The chemical problem here is how to cover a long, mostly apolar helical surface, where small alanines sit among bulky aromatic and aliphatic side chains, while giving its scattered polar groups suitable partners. The target is excreted virulence factor EspC (Type VII ESX diderm) from Carbonactinospora thermoautotrophica, and the binder is a 69-residue minibinder that meets it with two helices.

Target sequence: MGMSAGVGDGFHVQPDGLVKVGDELSGLSDQIEKVAEQARAAAEPVAGLGRGWAAVQAFQECAEAWGQHLRGAAERARAAGDRLKLTASKYAAADDLARMTFHRVLRDLGGQARW

Starting binder: MSKADILASSFARMTGAFSEAVEIERRIRALVGDDDDGEEEEEEIEELWSMEGKFLKVHEEEVAEEEEE

The two are predicted to dock like this:
């Protein structure tokens, strides 16, 4: 008898959704790294100017501070993406365990006429 | 192309890239949700914009000095 009435894919956990968001975060991290490289490339002509200029020094300080910020942002986005993918694997494992436990409990309940 | 023109051109291109990165960071925050680090990141970005203002002021002062000579 179908106590597990139907193989319901409707409750199949969607760890793929977490993986997709995790991959999106990794891609956004890559985009930040590319934009940071574009900023470094834009700054290259300034490196050839005299360092005695206050404007050149202010420019370089600004470029360096932004560069450090963007590197950190890319690292954080990648870490967040990795965390989501790890979480997805934990949910998949927990979902498999819950299904096995559920079937075990139902089997035990169905057999206890003595209680 | 003068030194002032090189600085202005490089600054415009660089800040365009920074503006794009800030938009990407906003998309990241939307995906991650409410994170206390997001508030700290906003404060850091405000300071970074302040540094851009400092450059603009210094650059403007140096351009004025060049014109006087």

All structures and binding effects below come from computer prediction, not from measurements at the bench. Each mutant is built on the best design so far and compared with it, and every swap is in the binder.

With A17T, F18L and E62D, the binder is predicted to bind more readily than the starting design. On helix 1, T17 touches target Q38 where alanine touched A39, and L18 keeps target W66 but gives up A39 and L70. On helix 2, the shorter D62 still hydrogen bonds to the backbone of target A54 and A55. Binder A4, A21 and I28 gain contacts, so the helix may settle better, although no single swap can be credited. All three are carried forward.

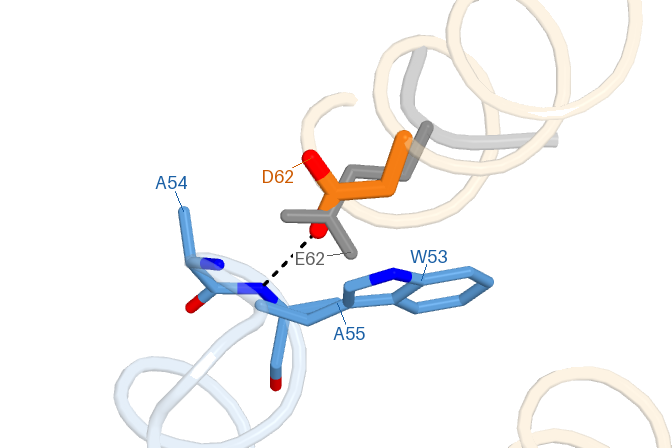
E62D beside target W53, A54 and A55, with the old side chain gray, the new one orange and target residues blue. These views use one predicted model apiece and draw its polar contacts as dashes; some don't hold up in repeat predictions, and the text doesn't count them.

With A4M and E25R, predicted affinity drops sharply. M4 rests against target W53 just as alanine did. Binder E25, however, hydrogen bonded to target H69 and lay against A73, whereas R25 only grazes them. Losing that acceptor is the likelier cause, and neither swap is kept.

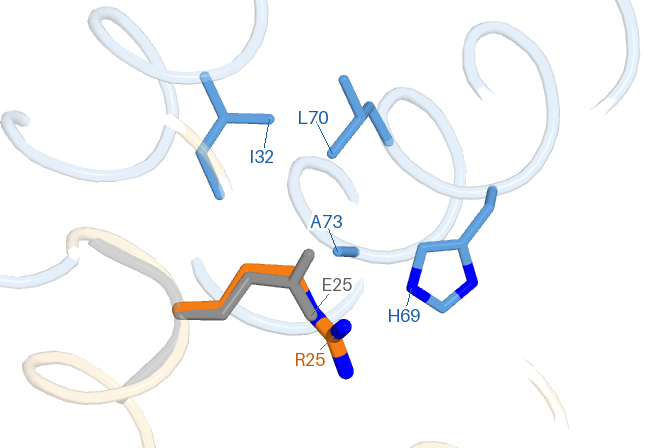
E25R with target I32, H69, L70 and A73.

Once K3I and I28V are made, the binder is expected to grip more tightly. Near the start of helix 1, I3 covers target L49 and W53 as lysine did, but brings no charge to that greasy patch. Farther along, V28 keeps target L25, L28 and A77 while losing I32, and binder L18 picks up target A39. Either swap could be responsible, and both go into the best design so far.

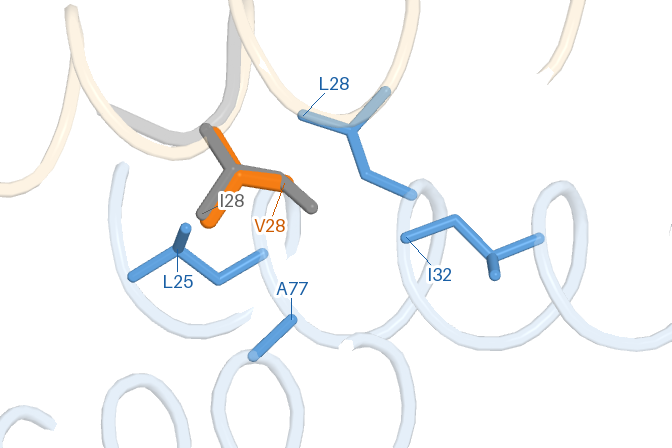
I28V with target L25, L28, I32 and A77.

For the E25G and F55W mutant, binding is expected to fall a long way. G25 has no side chain to offer target H69 or A73, and glycine tends to destabilize helices. On helix 2, W55 keeps the contacts with target A55, A58 and F59 and adds a hydrogen bond to the A55 backbone, though binder H59 loses touch with A55. The contacts point more toward position 25, without clearing the tryptophan.

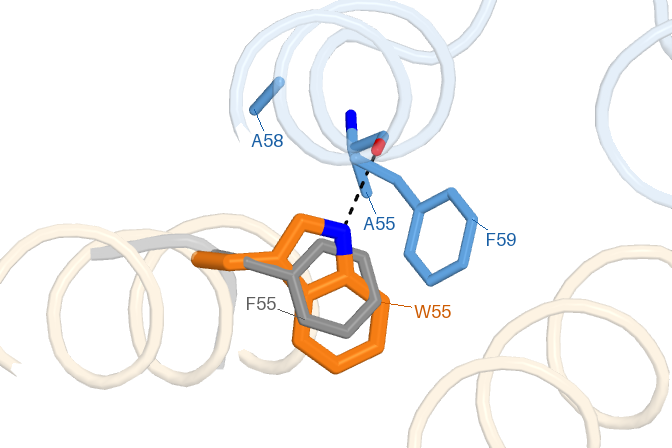
F55W with target A55, A58 and F59.

Together, F11I, E41R and D62N seem to hurt predicted binding badly. I11 still reaches target F59. R41 replaces a salt bridge to target R76 with two positive charges side by side, and N62 stays on target W53 but loses the backbone hydrogen bonds to A54 and A55. Those residues begin a target helix, where exposed backbone NH groups generally favor a carboxylate, so both lost acids are plausible culprits.

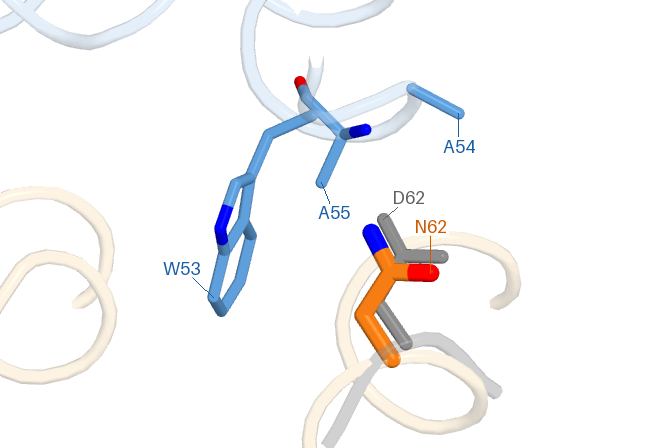
D62N with target W53, A54 and A55.

For E44K with D62P, computed binding strength shrinks greatly. Binder E44 hydrogen bonded to target H69, which K44 merely brushes. P62 cannot replace the aspartate's hydrogen bonds, makes no lasting target contact and may distort helix 2. Binder A4 and L7 also come away from target W53.

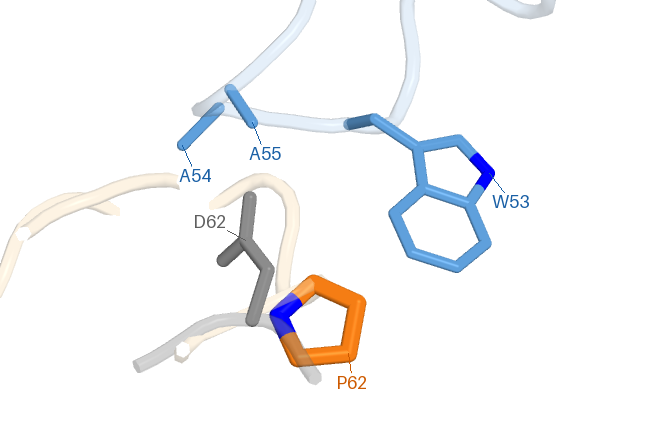
D62P with target W53, A54 and A55.

Carrying I3K and M14L, the binder is predicted to bind far less readily. K3 still touches target L49 and W53, and L14, midway along helix 1, meets target A39, F59 and A63 as methionine did. Binder L18 loses target A39, but the contacts hardly explain so large a drop. Returning a charge to the apolar patch may contribute.

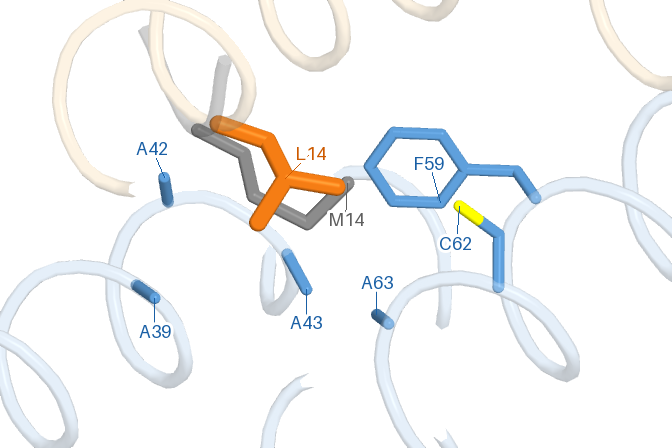
M14L with target A39, A42, A43, F59, C62 and A63.

Given L7T and F11Y, modelled affinity decreases steeply. Binder L7 nestled among target V46, W53, A55, V56 and F59, and the smaller, more polar T7 retains only V46. Y11 keeps the contact with target F59. An underfilled hydrophobic pocket at position 7 is the natural reading, although the tyrosine hydroxyl could also carry a cost.

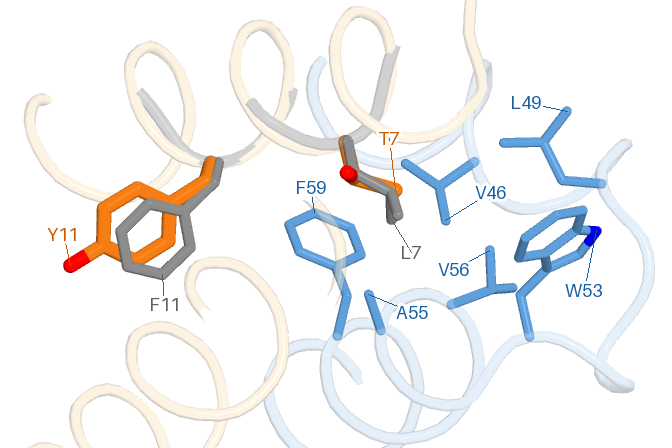
L7T and F11Y with target V46, L49, W53, A55, V56 and F59.

Once I45V and V58W are made on helix 2, the predicted grip is much looser. I45 leaned on target H69, and the shorter valine scarcely reaches it. W58 touches the same target A54 and A55 as valine did, while binder H59 loses A55. Lost reach at one site and added bulk at the other may both matter.

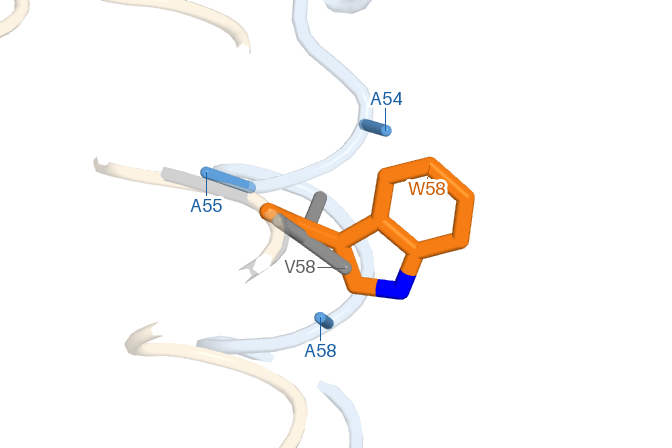
V58W with target A54, A55 and A58.

In the L18V and I24L mutant, binding is expected to increase. V18 holds on to target W66 but leaves A39, and nearby binder M14 trades A39 for W66. L24 keeps target Q31 and I32 while releasing L28. The gain is not obvious from these contacts, though a better fit around the target tryptophan is possible. Both swaps join the best design so far.

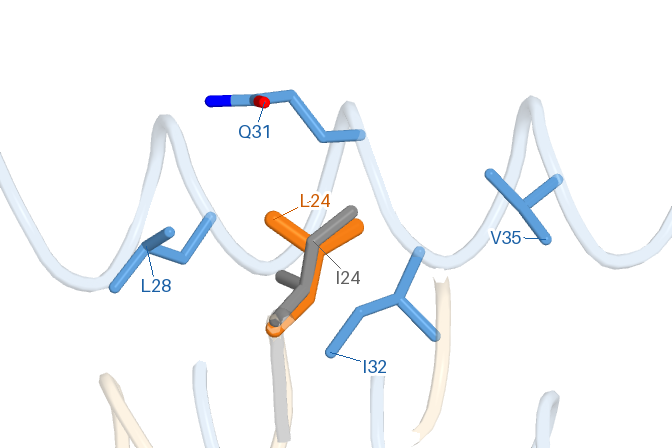
I24L with target L28, Q31, I32 and V35.

The M14L and L48Q pair seems to do serious harm to predicted binding. L14 keeps target F59 and A63 but exchanges W66 for A39. On helix 2, L48 lay across target A65, W66 and H69, whereas Q48 loses H69 and puts an amide on a largely apolar surface. Binder V22 and I45 also lose target W66 and H69, respectively, suggesting that the middle of the interface loosens.

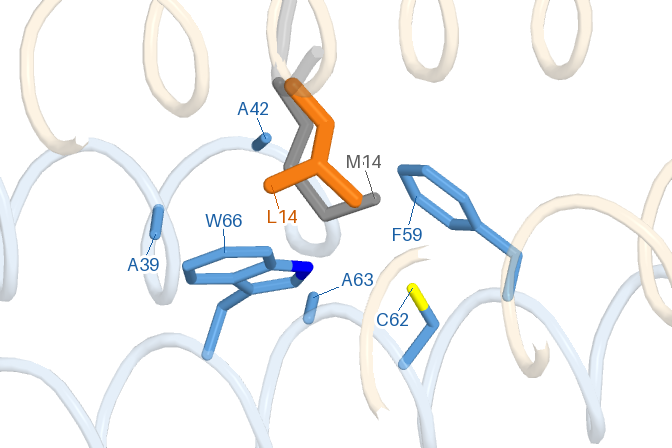
M14L with target A39, A42, F59, C62, A63 and W66.

With E41D, E44A and L48Q, affinity is predicted to plunge. D41 loses the salt bridge to target R76 in this mutant, A44 cannot hydrogen bond to target H69, and Q48 only skims target C62 and A65. Three successive turns of helix 2 let go together, so the blame cannot be divided.

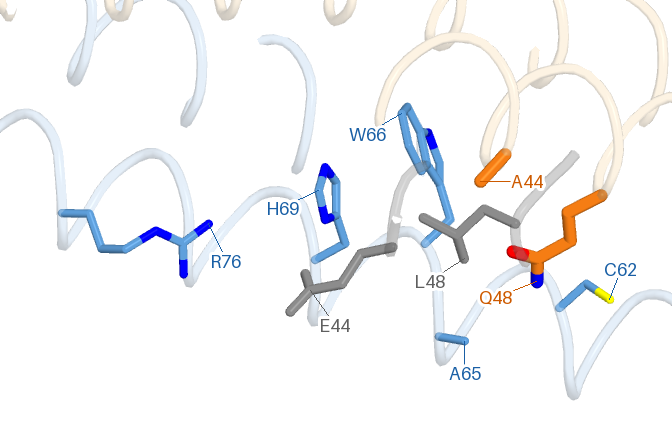
L48Q and E44A with target C62, A65, W66, H69 and R76.

Once F11A, R27K and L48V are in, the binder is expected to hold on far more loosely. A11 hardly reaches target F59, which the phenyl ring covered, while K27 preserves the contact with target L28. V48 keeps target A65 and W66 but falls short of H69. Lost hydrophobic volume at positions 11 and 48 is the likely explanation.

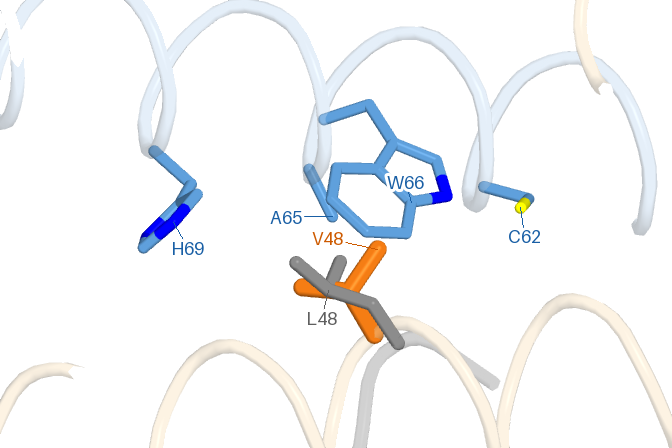
L48V with target C62, A65, W66 and H69.

For A21G with L48Q, binding is expected to decline heavily. The methyl group of binder A21 sat against target V35 and L70, and glycine leaves little contact with either. Q48 gains a hydrogen bond to the backbone of target A65 but again loses H69. That bond apparently cannot make up for the lost packing.

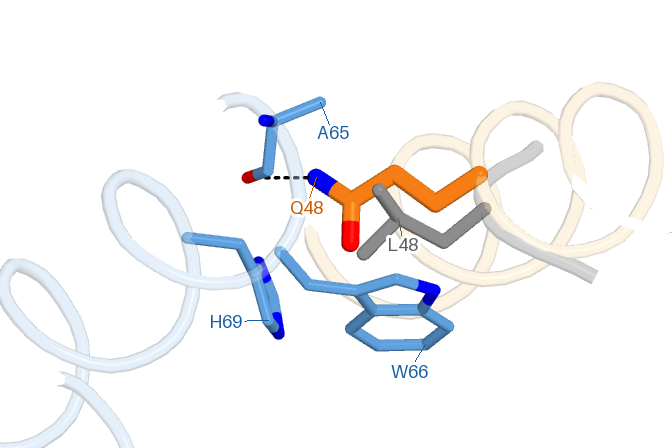
L48Q with target A65, W66 and H69.

Combining V22Y and L48F appears very damaging to modelled binding. V22 touched target W66, whereas Y22 finds no stable partner. F48 keeps target W66 but loses A65 and H69, and binder A21 and I45 lose contacts too. The larger rings may be wedging the helices away from the target.

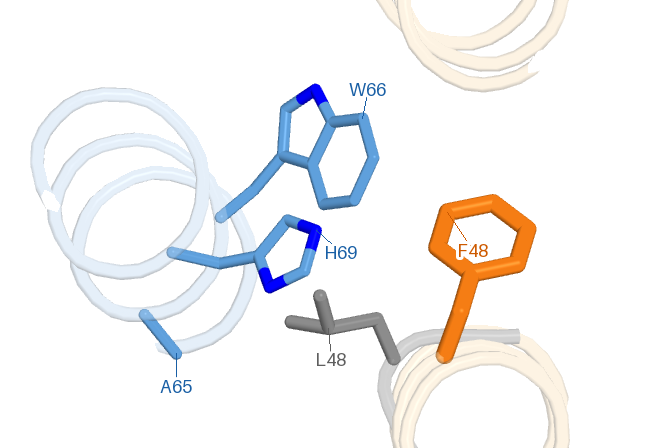
L48F with target A65, W66 and H69.

For I6V, M14L and E41D, predicted binding strength stays about the same. V6 retains target P45 and L49, L14 again exchanges target W66 for A39, and D41 this time keeps the salt bridge to target R76 while touching H69. M14L and E41D can therefore be tolerated, which shifts suspicion toward their companions in the earlier mutants. None of the three is carried forward.

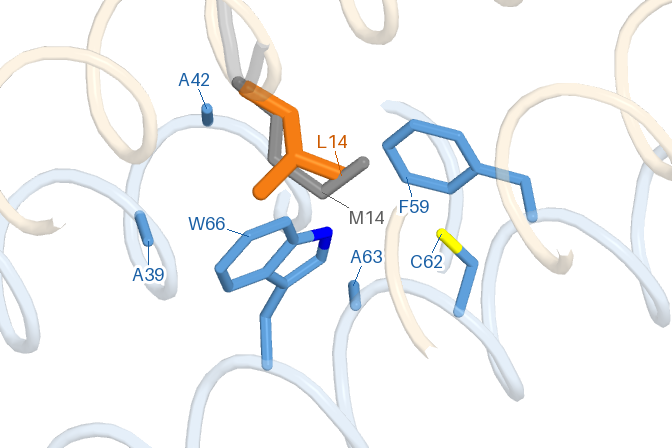
M14L shown against target A39, A42, F59, C62, A63 and W66.

The best design overall carries K3I, A17T, F18V, I24L, I28V and E62D, and is predicted to bind far better than the start, with a confidently modelled interface.

Final binder: MSIADILASSFARMTGTVSEAVELERRVRALVGDDDDGEEEEEEIEELWSMEGKFLKVHEEDVAEEEEE

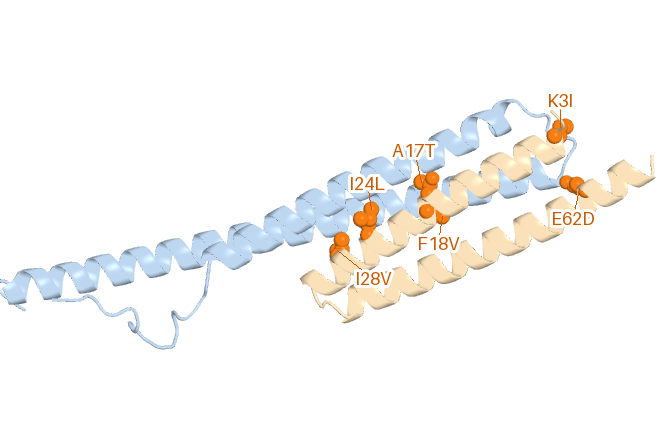
The whole final complex, with the target pale blue, the binder pale orange and side chains that differ from the start as orange spheres.

The predictions favor a continuous hydrophobic face with closely fitted side chains. On binder helix 1, that means isoleucine at 3 and leucine at 7 around target L49 and W53, phenylalanine at 11 and methionine (or perhaps leucine) at 14 against target F59, and modest sizes farther along, as in T17, V18, A21, V22, L24 and V28. On helix 2, they favor leucine at 48 across target A65, W66 and H69, since every mutant with glutamine, valine or phenylalanine there fares much worse.

They also favor binder acids at the polar sites: E25 and E44 for target H69, a carboxylate at 41 for target R76, and D62 for the backbone of target A54 and A55. Because the swaps come in groups, each single-position preference is an inference. With that caveat, the predictions argue against removing or reversing those charges, putting glycine or proline in the contacting helices, making positions 7 or 48 polar, and crowding large rings into positions 22, 48 or 58.